User: How can a helical minibinder grip a site made largely of loops, where exposed hydrophobic side chains lie among charged groups and open backbone? The target is a bacterial GNAT family N-acetyltransferase.

Target sequence: MDYYQLLDWDSGFFGFAVARIIPDKLSFDGLEETLNHMQQVNISLAYWASSPDDAESQEAASSCGGVLVDRKVTYVIDEEGMRTGTLSSESSAVVEEYSELQPNTELVNLAIQAGIYSRFKTDPRIPAERFFELYTLWIQNSVTMKIADAVLVARNEGKVVGMVTVGRKGERADIGLIAVDGAMRGRNLGYSLVRAAQKWALWKGFTAAQVVTQEENVSACRLYEKCGYRNDKIENIYHFWL

Starting binder: SDEDEEFLEEFKRTVKRVKRKLMRGEKLTPEEKQQFRRQMREFRDRFGEDDEDVSELWDLVQEFVELLSQ

Predicted structure:
């Protein structure tokens, strides 16, 4: 039984074989055997999304040399929550669709800012240029609709000062990237962007929405909770360098 | 289906046209950008990246996106 899956996109991006470990719980012996098999087939990097509630898994990861690179939090909201929040909200910011096929400098910088808590920034064995490249690709692929359905922006005096990407993950609407220019703090722009994403989701007929963030990103977690999302799932993300 | 084939041929023509314009150094019009965005959303919604029947069109889209990034 295969306990891991090769990741073609990640492998192409990094230039070496990358895989994810499939079970969210493993004993030390199970994890060690899995990692040994991956090493035998020349996998260089393994991701493991493990259950934080399983102490045996956390001990196994630590004992096998895993690096905890993220505590991934999935927030969810249902249709009623979105309708209630978007009907009652009044925003001072105009949020509109970004209409160009190339991200401007402000939008690239916001995309990179959105990623500062990501495991691709926090894993010390990933070079910084790969992190910048990944998030630049993410926003480029978002504005061309390759991986997103829309990119929504807030402007101040013609400059893009906030953005949110929206799309689909399974049956849910999904926020991919979100960021607000640091100079614009205290103007509730993050709230306006999340509500715009919820309006987009309702307009597209979604009955539920989600967003993934990092537990260490406390301000984002607070923002989503303020916008009616609830914490649905937490996962401990380990990297194993093989 | 005939509707899928008609859409795919239309989108292929769009991608080839906008790619040629970029290669000649021309700017896309607002209408061309809107048309590409609309068709790309529809393409992605109706066809997956792993659908072998449309892999050539995914490659062509990737080439266009790469030109935009230069």

Model: It has to cover the greasy groups while finding partners for the polar ones it shields from water. Every structure and binding outcome here is a computational prediction, not a measurement. The starting design, our first baseline, meets the target with helices 2 and 3. Residues numbered up to 70 here are the binder's, and higher numbers are the target's.

User: What do Phe36Tyr and Ser69Met do?

Model: The modelled interface improves. On helix 2, Tyr36 keeps phenylalanine's packing against target Leu101 and Thr144 and adds a hydrogen bond to the Thr144 backbone. On helix 3, Ser69 only grazes Gln140, whereas the longer Met69 lies against both Gln140 and Leu137. Either mutation could be responsible, and both enter the baseline.

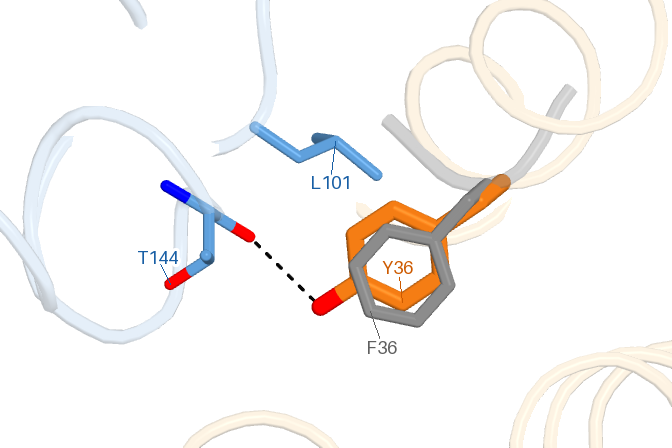
Phe36Tyr, with the old side chain in gray, the new one in orange, and target Leu101 and Thr144 in blue. Throughout, dashed lines are the polar contacts of just the one model drawn; some don't hold up in repeat predictions, and the text doesn't count them.

User: And Arg41Gln with Leu68Val?

Model: Computed binding goes down sharply, and the candidate has no reliable placement. In the baseline, Arg41 forms a salt bridge with target Glu97 and touches Met145, while Leu68 rests against Gln102. Removing the charge and shortening the leucine could each contribute. The baseline stays.

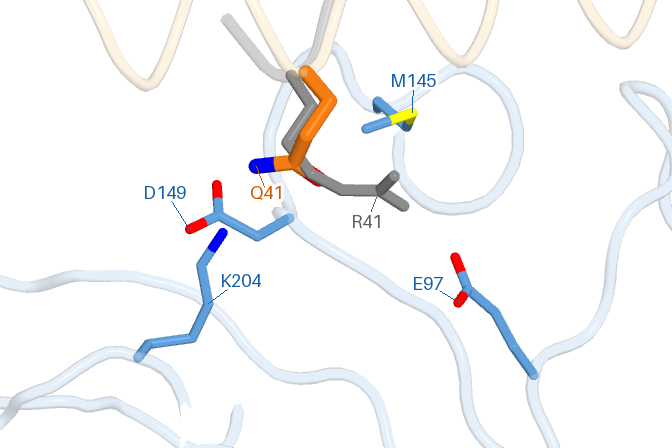
Arg41Gln beside target Glu97 and Met145.

User: What about Val18Leu and Arg44Lys?

Model: This pair is predicted to improve binding. Lys44 keeps the salt bridge to target Asp149, but trades arginine's packing and its hydrogen bond to the Lys146 backbone for bonds to the backbone of Met145 and Ala148. Its compact ammonium group may suit that loop. Position 18, on helix 1, makes no lasting target contact either way, though an indirect effect is possible. Both mutations carry forward.

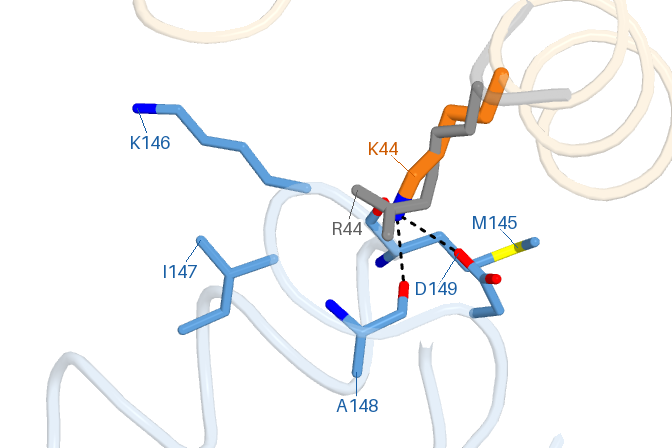
Arg44Lys with the target stretch from Met145 to Asp149.

User: How do Arg37His, Met40Gln, Lys44Trp and Leu68Tyr fare?

Model: The modelled interface deteriorates severely, leaving no dependable binding mode. Baseline Arg37 pairs with target Glu97 and hydrogen-bonds to the backbone of Tyr98 and Val143, a network histidine is probably too short to span. Tryptophan also cannot replace the charge of Lys44. The blame can't be divided among the four, and none is kept.

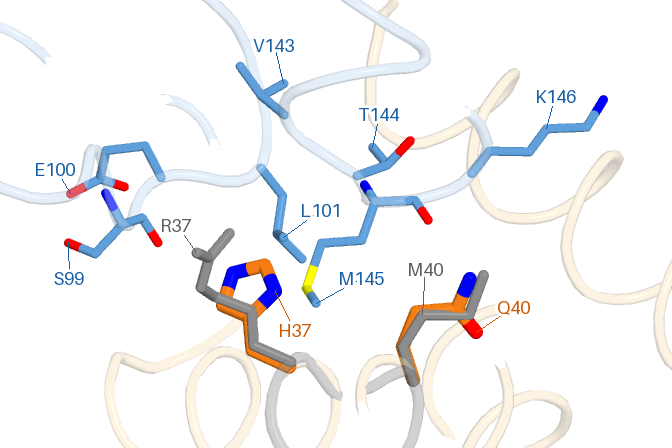
Arg37His and Met40Gln, laid onto the earlier design's pose, near target Leu101, Val143 and Met145.

User: What happens with Arg41Asp and Met69Glu?

Model: Computed binding goes down. Asp41 still touches target Met145, but pairs with Lys204 in place of Glu97. Glu69 keeps Gln140 and loses Leu137, a poor partner for a carboxylate. The new salt bridges, including one from binder Asp45 to target Arg168, apparently don't compensate, so the baseline stands.

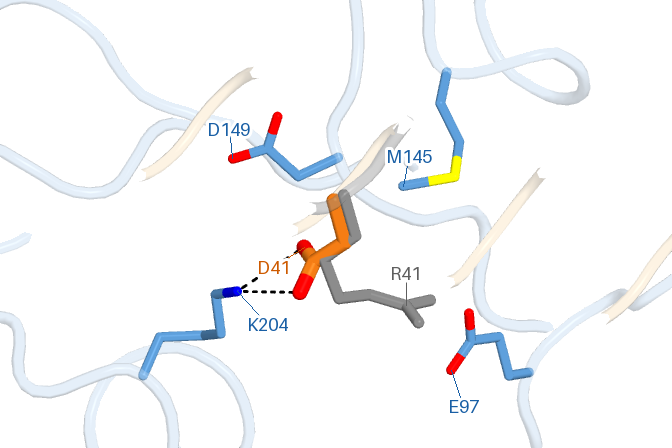
Arg41Asp among target Glu97, Met145 and Lys204.

User: And Arg37Phe, Lys44Tyr, Asp45Glu and Val65Ser?

Model: They are predicted to impair binding greatly, and no trustworthy complex emerges. Aromatic rings at 37 and 44 cannot form the salt bridges to target Glu97 and Asp149, a plausible cause. Serine also offers Thr144 less nonpolar surface than valine, while Glu45 lengthens the acid that pairs with Lys204. All are dropped.

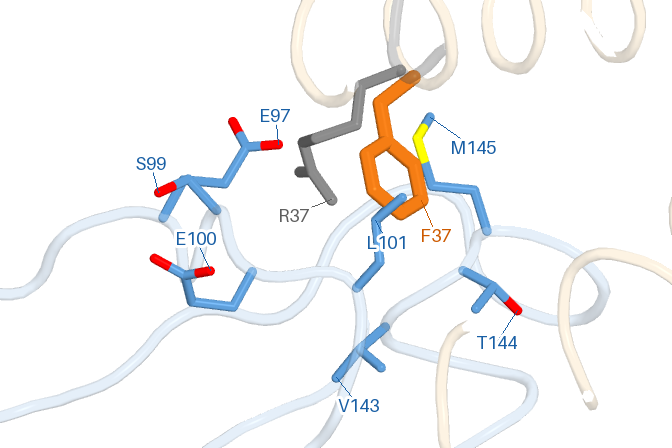
Arg37Phe, superimposed on the earlier design's pose, with target Glu97, Leu101 and Met145.

User: What of Tyr36Asn, Met40Ile, Gln62Trp and Val65Asn?

Model: Computed binding falls steeply, with the binder's position left uncertain. Small polar asparagines replace side chains that cover target Thr144 and, for Tyr36, Leu101. The contacts of Met40 with Met145 and Gln62 with Lys146 may suffer too. Lost packing is a reasonable guess, and the baseline is unchanged.

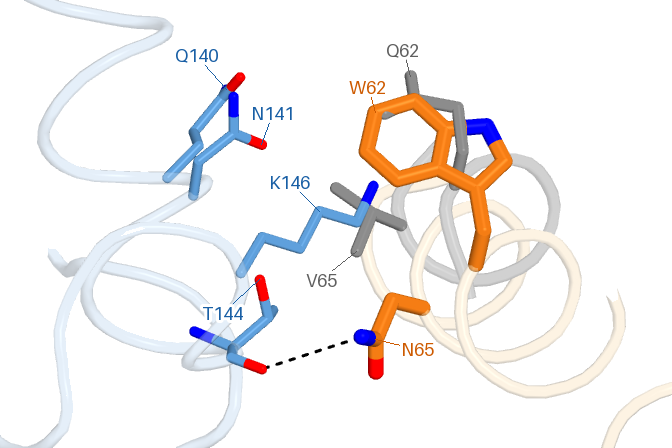
Val65Asn and Gln62Trp near target Thr144 and Lys146.

User: How about Tyr36Met with Arg41Ile?

Model: The modelled interface deteriorates badly, and the candidate, lacking a convincing placement, is set aside. Both replacements are hydrophobic, but methionine lacks the hydroxyl for target Thr144 and isoleucine lacks the charge for Glu97. Nonpolar surface alone seems insufficient for this pair of positions.

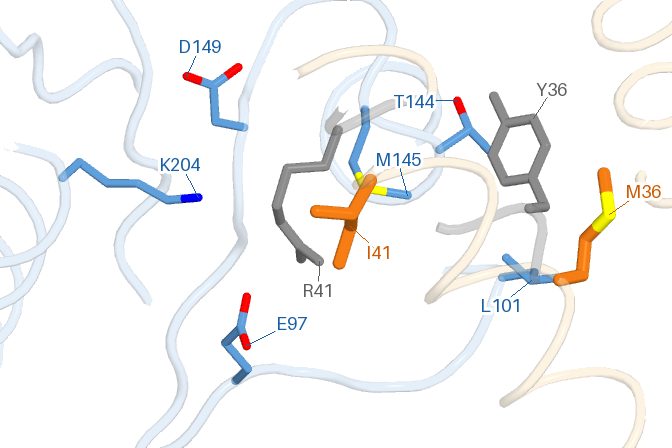
Arg41Ile and Tyr36Met with target Glu97, Leu101, Thr144 and Met145.

User: And Tyr36Leu with Trp58Tyr?

Model: Computed binding goes far down. Leu36 still touches target Leu101 but loses both the packing and the hydrogen bond at Thr144. On helix 3, Trp58 lies against Lys146, whereas the smaller Tyr58 makes no consistent contact. Binder Met40 now reaches Thr144, apparently without covering those losses. Neither mutation stays.

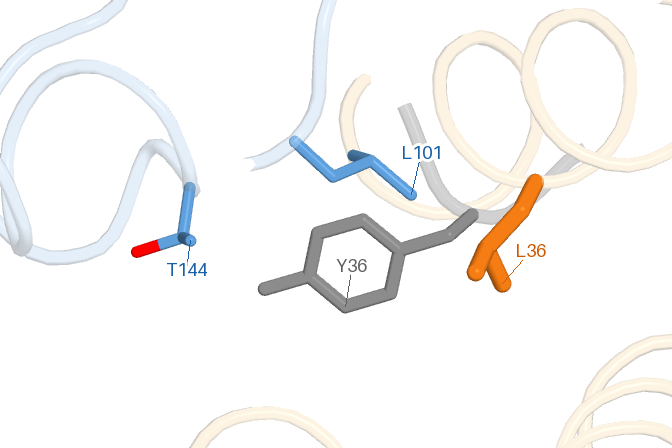
Tyr36Leu beside target Leu101 and Thr144.

User: What do Lys33Pro and Met69Lys do?

Model: Predicted binding is essentially unchanged. Pro33 gives up the salt bridge to target Glu100 but still contacts Leu101. Lys69 preserves the packing against Leu137 and Gln140, presumably through its methylene chain, and adds a hydrogen bond to Asn141. The gain and loss may cancel, or both may be small. The baseline is retained.

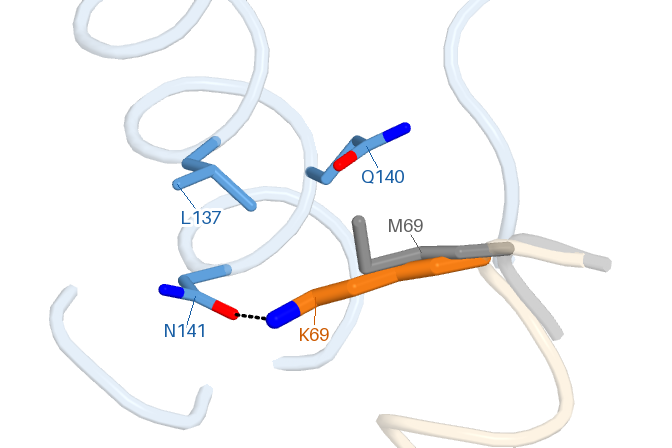
Met69Lys with target Leu137, Gln140 and Asn141.

User: What about Tyr36His and Arg41Glu?

Model: Together they are predicted to impair binding severely. His36 keeps target Leu101 but loses Thr144, and Glu41 switches from Glu97 to Lys204 while leaving Met145. Binder Asp45 loses its own bridge to Lys204, perhaps through competition, and Phe64 and Met69 come away from Leu101 and Leu137, respectively. The candidate is discarded.

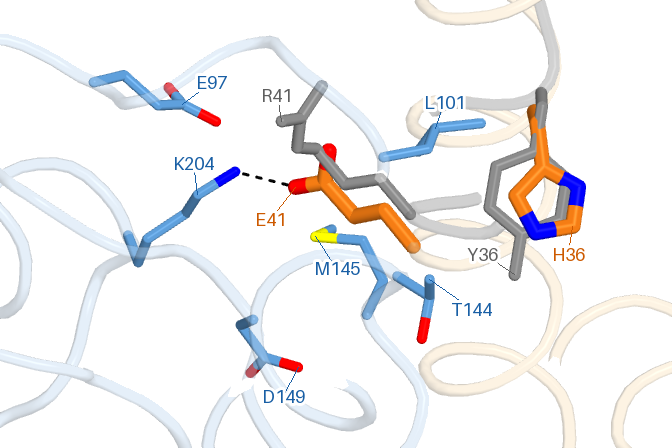
Arg41Glu and Tyr36His among target Glu97, Leu101, Thr144 and Lys204.

User: How does Met40Phe with Lys44Arg fare?

Model: The modelled interface deteriorates markedly. The mutated residues' own contacts don't explain it, since Phe40 still touches target Met145 and Arg44 keeps lysine's partners. However, binder Tyr36 loses its hold on Thr144, and Asp45 loses Lys204. An earlier baseline has Arg44 with both intact, so the bulky ring may be shifting its neighbors, though that is not isolated. Neither mutation is adopted.

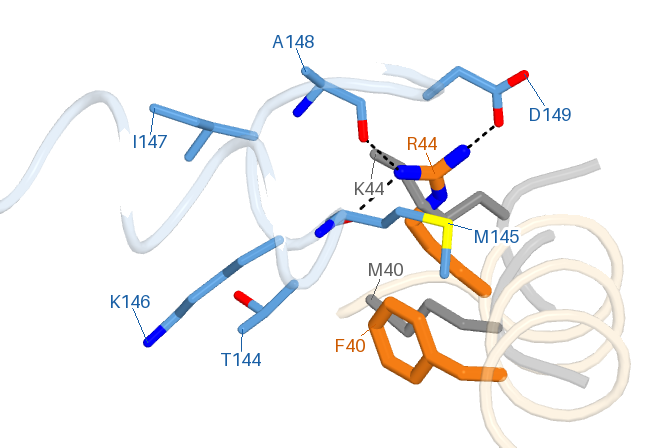
Lys44Arg and Met40Phe along target residues Thr144 to Asp149.

User: And Arg41Lys with Glu49Arg?

Model: Computed binding holds about level. Lys41 reproduces arginine's contacts with target Glu97 and Met145, suggesting that either long cation serves. In a binder loop, Glu49 has no stable target partner, while Arg49 hydrogen-bonds to the Lys146 backbone. It also brings a positive charge near that lysine, possibly offsetting the gain. The baseline stays.

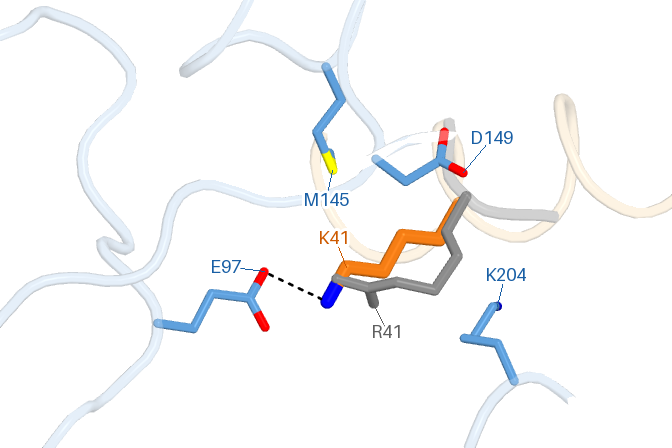
Arg41Lys near target Glu97 and Met145.

User: What happens with Arg24Ser, Val54Ala, Gln62Asp and Val65Ile?

Model: Computed binding goes up. On helix 3, Asp62 replaces glutamine's hydrogen bond and packing at target Lys146 with a salt bridge. Ile65, a carbon larger than valine, keeps Thr144 and also reaches Lys146. Engaging both that lysine's charge and its aliphatic stem is a plausible explanation. Positions 24 and 54 make no persistent target contact, but their effects can't be separated out. All four join the baseline.

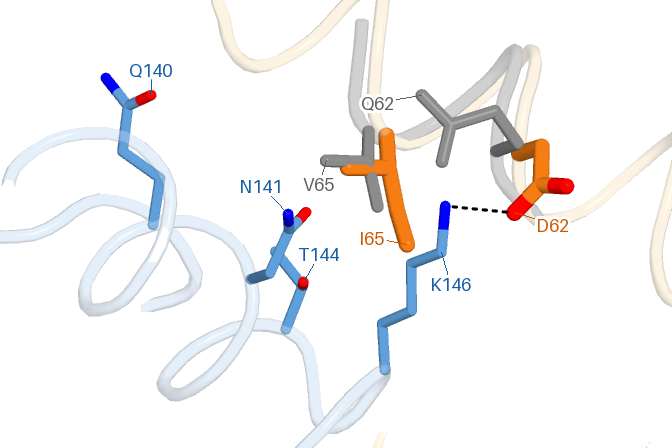
Val65Ile and Gln62Asp beside target Thr144 and Lys146.

User: And Arg37Lys with Met40Asn?

Model: These are predicted to impair binding. Lys37 keeps the salt bridge to target Glu97 and the backbone bond to Tyr98, but bonds to Ser99 in place of Val143. Arginine's broader head may be better at tying the two target segments together. Asn40 still touches Met145, though with a more polar side chain, and binder Phe64 and Met69 lose Leu101 and Leu137, respectively. Neither mutation is kept.

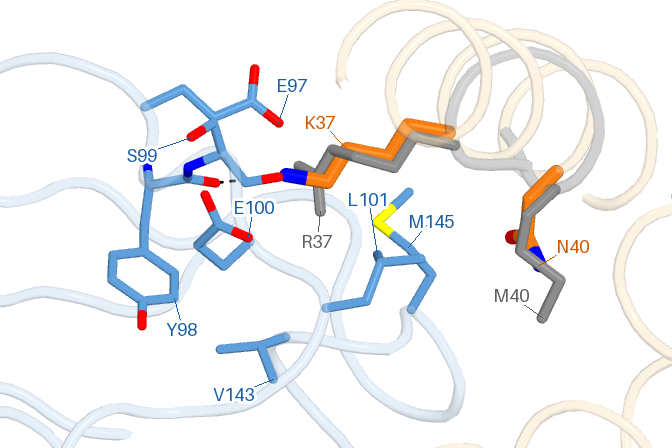
Arg37Lys and Met40Asn with target Glu97, Tyr98, Ser99, Val143 and Met145.

User: Which design comes out best overall?

Model: It is the one carrying Val18Leu, Arg24Ser, Phe36Tyr, Arg44Lys, Val54Ala, Gln62Asp, Val65Ile and Ser69Met. Its interface is modelled with confidence, and its predicted binding is far better than the starting design's.

Final binder: SDEDEEFLEEFKRTVKRLKRKLMSGEKLTPEEKQQYRRQMREFKDRFGEDDEDASELWDLVDEFIELLMQ

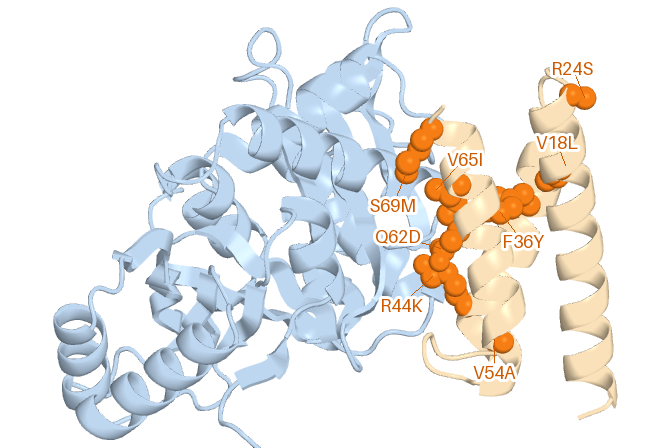
The whole final complex, with the target in pale blue, the binder in pale orange, and side chains that differ from the start as orange spheres.

User: What does this target want from a binder?

Model: The mutations come in groups, so preferences at single positions are inferences. On helix 2, the predictions favor tyrosine at 36 to cover target Leu101 and bond to the Thr144 backbone, and flexible methionine at 40 against Met145. They also favor a row of cations: arginine at 37 for Glu97 and the backbone of Tyr98 and Val143, arginine or lysine at 41 for Glu97, and lysine at 44 for Asp149 and the adjoining loop.

On helix 3, they favor aspartate at 62 and isoleucine at 65 around target Lys146, retained Phe64 and Leu68 against Leu101, and a long side chain at 69 that reaches Leu137. The candidates with poorer predicted binding suggest what to avoid: neutral or acidic residues at 41, aromatic rings at 37, 40 or 44, small polar residues at 65, and changes that separate binder position 36 from target Thr144.